# A nanobody against tetracycline repressor protein class H

## How the starting design sat

We begin with a nanobody of 116 residues, whose three binding loops rested on a mostly helical surface of tetracycline repressor protein class H, from Actinomycetes. Every structure and every effect on binding described here was predicted by computer, not measured.

The target sequence: MPESAPRVPESAPRRRSRASAGLPPITADKIVDAAVDLTAEHGLDGWSIRQIATRLDVWPGVVAHHVGDREAVVMAVTDRIVGRIPVPGADVPWRDWFRQLMFEGRAVLKEYPGVARRLVVVGPNVPSALATIDAGIRVLQAAGFGSRATEIYRYLLNSAFMLVAVEDDRGSFFPSARADMGRTMAAFAQDKDRPGLAAAGEQALSRSKDTAEQDLAFFRLTVERSLDGAEALLKG

The starting nanobody: QLQLVESGGGLVQAGGSMRLSCAASGSIKDFLVGWHRQAPGKQRELVAAIRFSRAYYDDSVKGRFTISRDNTKNTVYLQMNSLKVEDTAVYYCARGERRNRKPDYWGQGTQVTVSS

Predicted starting complex, target first:
Amino acid sequence: MPESAPRVPESAPRRRSRASAGLPPITADKIVDAAVDLTAEHGLDGWSIRQIATRLDVWPGVVAHHVGDREAVVMAVTDRIVGRIPVPGADVPWRDWFRQLMFEGRAVLKEYPGVARRLVVVGPNVPSALATIDAGIRVLQAAGFGSRATEIYRYLLNSAFMLVAVEDDRGSFFPSARADMGRTMAAFAQDKDRPGLAAAGEQALSRSKDTAEQDLAFFRLTVERSLDGAEALLKG
Amino acid sequence: QLQLVESGGGLVQAGGSMRLSCAASGSIKDFLVGWHRQAPGKQRELVAAIRFSRAYYDDSVKGRFTISRDNTKNTVYLQMNSLKVEDTAVYYCARGERRNRKPDYWGQGTQVTVSS
Repeated sequence: MPESAPRVPESAPRRRSRASAGLPPITADKIVDAAVDLTAEHGLDGWSIRQIATRLDVWPGVVAHHVGDREAVVMAVTDRIVGRIPVPGADVPWRDWFRQLMFEGRAVLKEYPGVARRLVVVGPNVPSALATIDAGIRVLQAAGFGSRATEIYRYLLNSAFMLVAVEDDRGSFFPSARADMGRTMAAFAQDKDRPGLAAAGEQALSRSKDTAEQDLAFFRLTVERSLDGAEALLKG
Repeated sequence: QLQLVESGGGLVQAGGSMRLSCAASGSIKDFLVGWHRQAPGKQRELVAAIRFSRAYYDDSVKGRFTISRDNTKNTVYLQMNSLKVEDTAVYYCARGERRNRKPDYWGQGTQVTVSS
């Protein structure tokens, strides 16, 4: 008689089953919790099923049995994280409604690198996003956007969350890129033949080195200008 | 260029309470700000952090410590209740981009000593 079934494994040559060791069974929630933690540590694309299994001291087949393949786990993680974003009340005017959602979304998503990129590239195809999508489109309909409401919803959210995705990628894969680009441009500060490069070089020499403040300032700029752009469609 | 200055530390008996303050020289409103601590001979560890409406706590302090902030004063607070001897450490205010990355700015620290 072999060891226990994969969902509640009984044994392997060098590993005892959780039941025989007196441990509680692994649940889908425990697997998703571990994956959320790994996402905070390494980014959404920075872990494997094996790493989840190792974190929980189980075989990888246990993860597959309870949740599914890597894509299923990514969907569950994304759902959990999106569900943490506070949604503004229906009585909030549309500009404030979207401003609040964009800033609250950034606050949550910044803790989980890669999730913003997934939301922009794949879309918010998770249960926790459905009420938010419905509420946001209805807020825009009430504001007078009519048949454009769905496209404006996508424009606003993608404009904001693409910046979060870029911030994630820079931090994860290109940590020296901004400094390297600044040094490259600074070399042109005295270029008399190319005044645009000279201006960029002078700015590179003079700007603050607080990259987090630069990123937040650009995020604020993008939020407000995207709302201004959307509002311009209402005047016509 | 951001400066963070902690205050409020000192000696307190086990079971007591203490509130730490961190005054920032610039805006902290939209940043992740928090508290780390370093006990003698140990590595610096995150205690609590806050961004907007979301606060995070280390399991060892959850339910006993509360982080908050006053954006009009650019100040972050750590309310510490039910203090234990093992909470003895230098407490540092910090600002960063996310919890699992090294903060960009640190304060100089304030000593908290919990006596039995």

Numbering runs sequentially along each chain, not by an antibody scheme. In CDR1, Asp30 and Phe31 lay against target Leu216. In CDR2, Arg51 formed a salt bridge with target Glu111, and Phe52 covered target Phe103 and Glu104. CDR3 stretched from target Ala40 to target Asp210. Each mutant was built from, and compared with, the best design so far, which we call the template.

## Along CDR3 and CDR2

The first mutant combined L32Y and R98F. Leu32 had only grazed target Glu111, while Arg98 had leaned on target Pro113. It ranked worse than the template. No reliable pose emerged, so contacts could not explain the result.

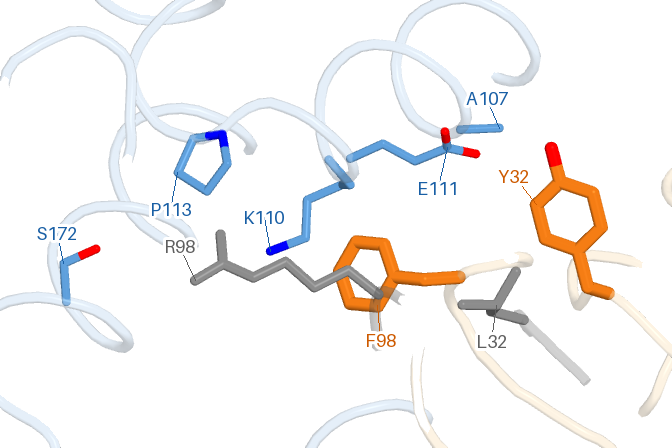
L32Y and R98F near target Lys110, Glu111 and Pro113, with old side chains gray, new ones orange and target residues blue. In every panel, a dashed line is a polar contact in that particular model; the discussion ignores those that don't recur across predictions.

Next came N100F, replacing an asparagine hydrogen-bonded to the backbone of target Ala40. The substitution was predicted to be harmful, and the nanobody could not be placed with confidence. Phenylalanine's side chain cannot make that bond, which may have mattered in this template.

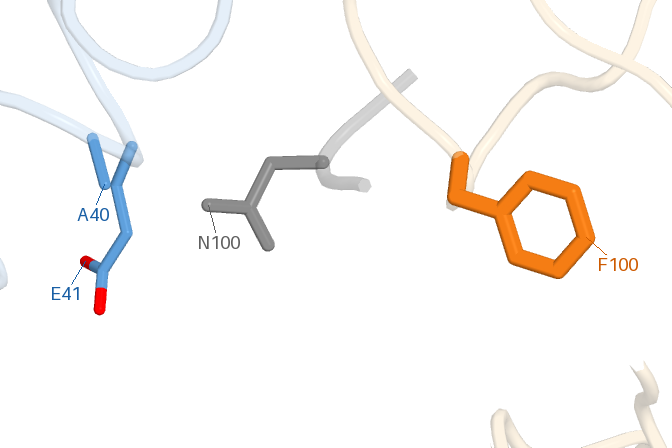
N100F beside target Ala40 and Glu41.

A55T and Y56T altered Ala55, which had no lasting contact, and Tyr56, which brushed target Glu111. This mutant was predicted to bind better and became the template. Neither threonine held the target, so the benefit was probably indirect. In CDR3, Glu97 switched its salt bridge from target Lys110 to Arg106, and Arg98 bonded to the backbone of target Lys110. Arg99 lost its salt bridge to target Glu111, and Tyr105 its hydrogen bond to target Asp210.

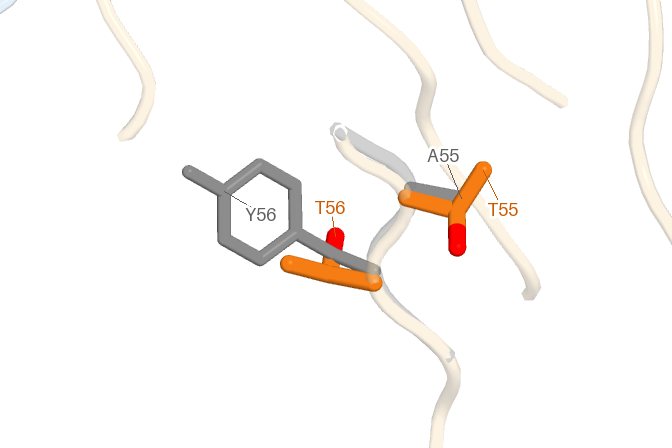
A55T and Y56T, with no target residue near enough to draw.

Then came F52L, T56Y and R101S. Phe52 had rested on target Phe103, Glu104 and Ala107, Thr56 had no steady partner, and Arg101 had bonded to the backbone of target Ala40. The mutant ranked better, and all three substitutions were kept. Leu52 still met target Glu104 and Ala107, while Tyr56 and Ser101 made no stable contact. Arg51 gained a hydrogen bond to the backbone of target Ala107, and Ser53 one to target Glu104, although Arg54 and Glu97 lost salt bridges. Perhaps the smaller leucine let CDR2 settle differently, but no substitution was isolated.

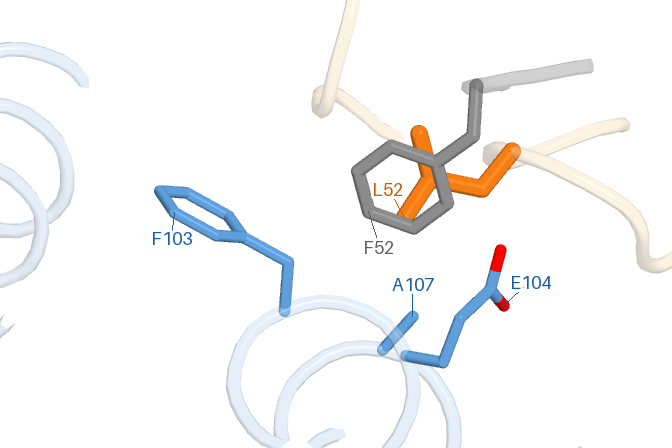
F52L against target Phe103, Glu104 and Ala107.

## CDR1 and the helix beneath CDR2

L32R and R98I changed a leucine that skimmed target Glu111 and an arginine that lay on target Lys110 and Pro113, bonding to the lysine's backbone. The pair was predicted to bind far more weakly and gave no dependable pose. Isoleucine lacks arginine's reach and hydrogen-bond donors, which offered one possible reason.

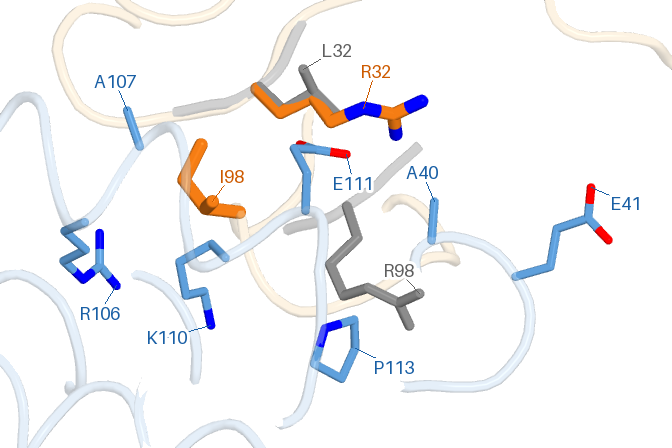
L32R and R98I near target Lys110, Glu111 and Pro113.

Now consider D30A with L52F. Asp30 had touched target Leu216 and formed a salt bridge with target Arg220, while Leu52 had met target Glu104 and Ala107. This mutant ranked worse. Ala30 kept the packing without the salt bridge, Phe52 retained only target Ala107, and Ser53 lost its bond to target Glu104. Either polar loss could have contributed.

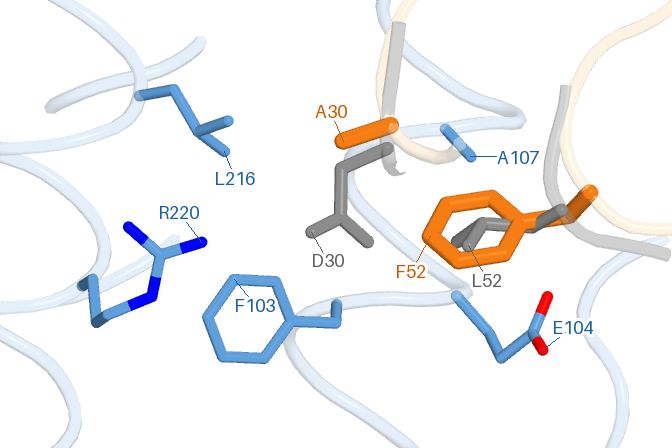
D30A and L52F with target Glu104, Ala107, Leu216 and Arg220.

D30I, R51N and Y105R came together. Asp30 had paired with target Arg220, Arg51 with target Glu111 and the Ala107 backbone, and Tyr105 with target Asp210. Predicted binding was far worse, and the pose was uncertain. Giving up complementary charges at positions 30 and 51 was a plausible cause.

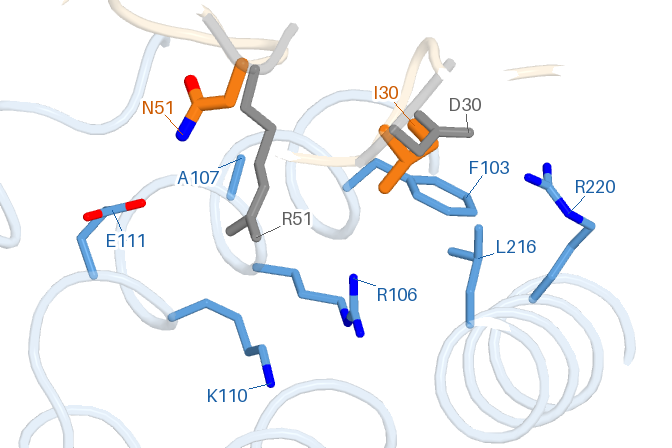
D30I and R51N near target Ala107, Glu111, Leu216 and Arg220.

Another mutant carried V33M, R51Y and L52F. Val33 had no regular contact, whereas Arg51 and Leu52 sat on the target helix bearing Glu104, Ala107 and Glu111. The combination was predicted to be very harmful, with no convincing placement. Tyrosine could not replace arginine's charge opposite target Glu111, though the other substitutions may have shared the blame.

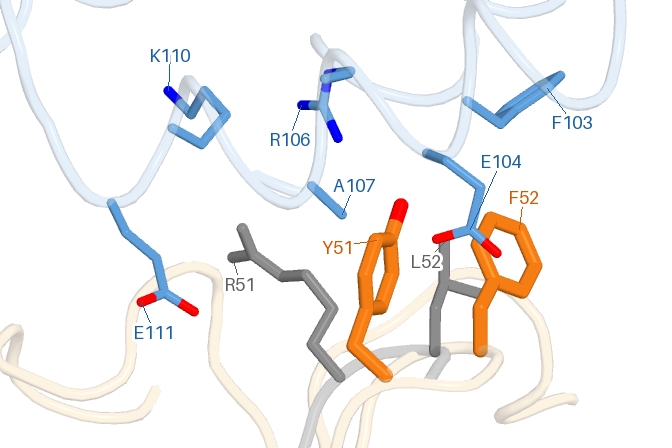
R51Y and L52F along target Glu104, Ala107 and Glu111.

## The CDR3 tip and the nonpolar contacts

N100F was then tried on the current template, where Asn100 bonded to the backbone of target Ala40 and touched target Glu41. The mutant was predicted to bind more tightly and became the template. Phe100 lay against both residues, Tyr56 now rested on target Glu111, and Arg99 hydrogen-bonded to target Tyr112. Why had the same substitution ranked worse earlier? The backgrounds differed by F52L, A55T and R101S. The smaller neighbor at 101 may have let the ring settle, although that was not tested separately.

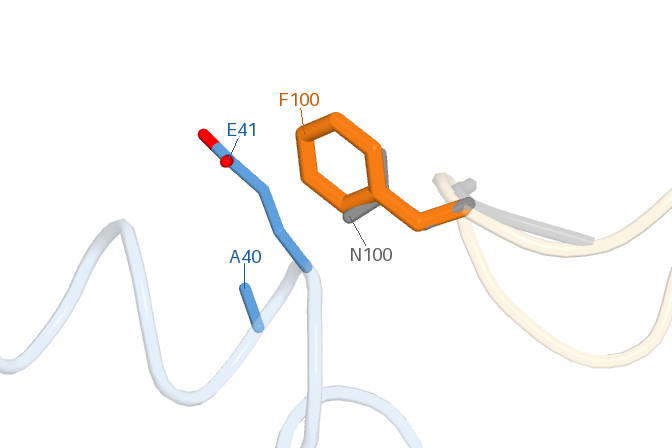
N100F next to target Ala40 and Glu41.

F31K and R98Y followed. Phe31 had nestled against target Ala212, Glu213 and Leu216. Arg98 had bonded to the backbone of target Ala40 and touched target Glu111 and Pro113. The mutant ranked far worse, without a trustworthy pose. A charge on a largely nonpolar patch could have been costly, as could losing the arginine's bond.

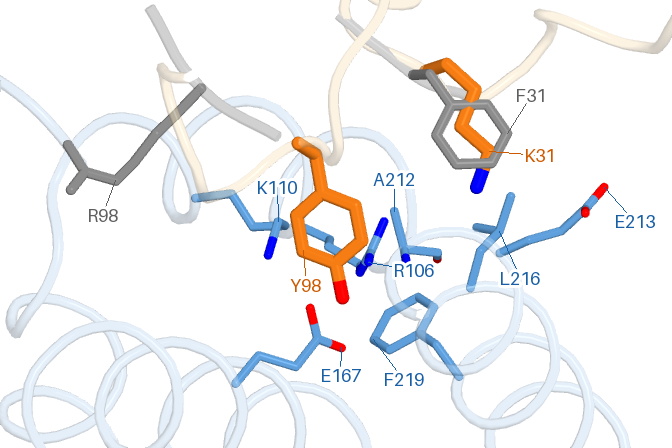
F31K and R98Y with target Lys110, Ala212, Glu213 and Leu216.

L52Y and D104W replaced a leucine lying on target Phe103, Glu104 and Ala107, and an aspartate near the like charge of target Asp210. Together they were predicted to bind much more weakly. No pose was secure enough to show why, but the added bulk may have outweighed any relief from repulsion.

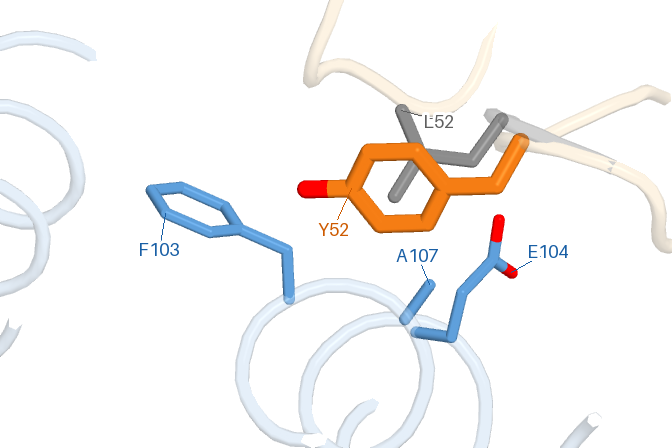
L52Y beside target Phe103, Glu104 and Ala107.

## Around the target's acidic side chains

In the mutant with L32N, Y56H and Y105K, the old Leu32 had grazed target Glu111, Tyr56 had rested on it, and Tyr105 had covered and hydrogen-bonded to target Asp210. It ranked far worse. Asn32 gained a bond to target Glu111, but His56 lost steady contact and Lys105 scarcely reached target Asp210. Leu52 also left target Phe103, and Ser53 lost its bond to target Glu104. An opposite charge apparently did not guarantee a useful contact.

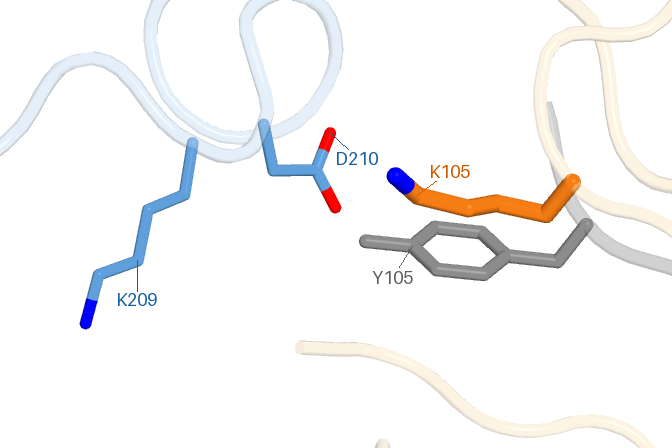
Y105K near target Lys209 and Asp210.

R95Y, on its own, replaced the arginine that formed a salt bridge with target Asp210. It was predicted to be strongly harmful, and left the pose unresolved. Here the effect belonged to one position, suggesting that the charge pair was an anchor or that the ring fitted poorly.

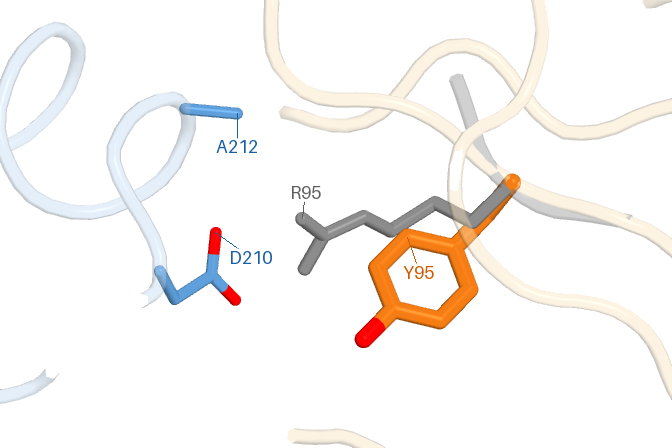
R95Y near target Asp210 and Ala212.

L52I and S53L changed neighbors: Leu52 had covered target Phe103, Glu104 and Ala107, and Ser53 had bonded to that glutamate. This mutant was predicted to bind worse. Ile52 only brushed the helix, Leu53 found no steady partner, and Arg99 lost its bond to target Tyr112. Isoleucine's earlier branching and the missing serine hydroxyl were both plausible causes.

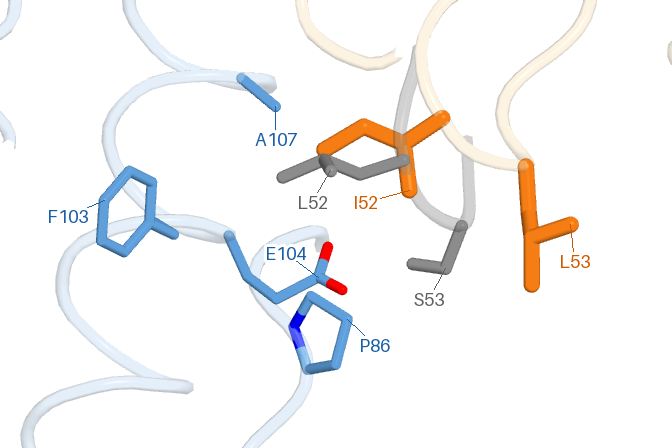
L52I and S53L by target Pro86, Phe103, Glu104 and Ala107.

Y56F and R95N replaced the tyrosine resting on target Glu111 and the arginine paired with target Asp210. The result ranked far worse. Asn95 hydrogen-bonded to target Asp210, but Tyr105 no longer did, and Phe56 lost steady contact. New contacts elsewhere, including Glu97 with target Thr211, did not compensate. Taken with R95Y, this suggested that a neutral side chain was a poor substitute for the salt bridge, though Y56F may have contributed.

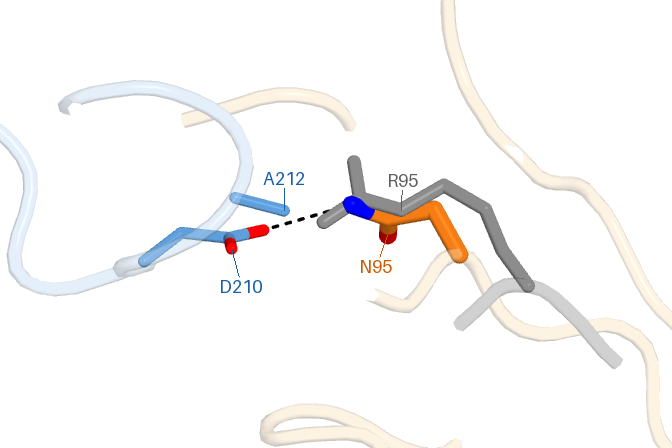
R95N beside target Asp210 and Ala212.

## The interface as a whole

The best design carried F52L, A55T, N100F and R101S, with position 56 back at tyrosine. It ranked far better than the start, and its interface was predicted with confidence.

Its sequence: QLQLVESGGGLVQAGGSMRLSCAASGSIKDFLVGWHRQAPGKQRELVAAIRLSRTYYDDSVKGRFTISRDNTKNTVYLQMNSLKVEDTAVYYCARGERRFSKPDYWGQGTQVTVSS

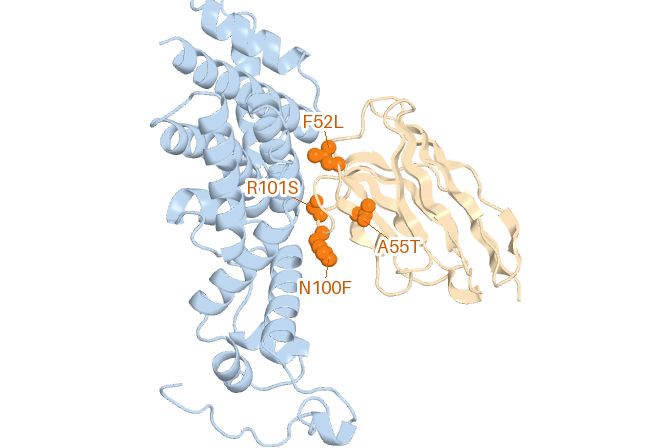
The final complex, with the target pale blue, the nanobody pale orange and the side chains from F52L, A55T, N100F and R101S as orange spheres.

So what did this target want from a binder? The predictions favored arginines opposite its acids: most clearly Arg95 at target Asp210 and, on evidence from combined substitutions, Arg51 at target Glu111. Tyr105 and Tyr56 lay against those respective acids, with Arg98 and Arg99 also gathered around target Glu111.

They also favored well-fitted nonpolar side chains: Phe31 by target Ala212 and Leu216, and a medium-sized Leu52 by target Ala107, next to a small hydrogen-bond donor, Ser53, for target Glu104. Phenylalanine at 100 suited target Ala40 and Glu41, but only in the later background.

The predictions argued against neutralizing Arg95. Less directly, since the substitutions came in groups, they disfavored replacing Asp30, Arg51, Arg98 or Tyr105, putting a charge at 31, or exchanging Leu52 for an aromatic residue or isoleucine.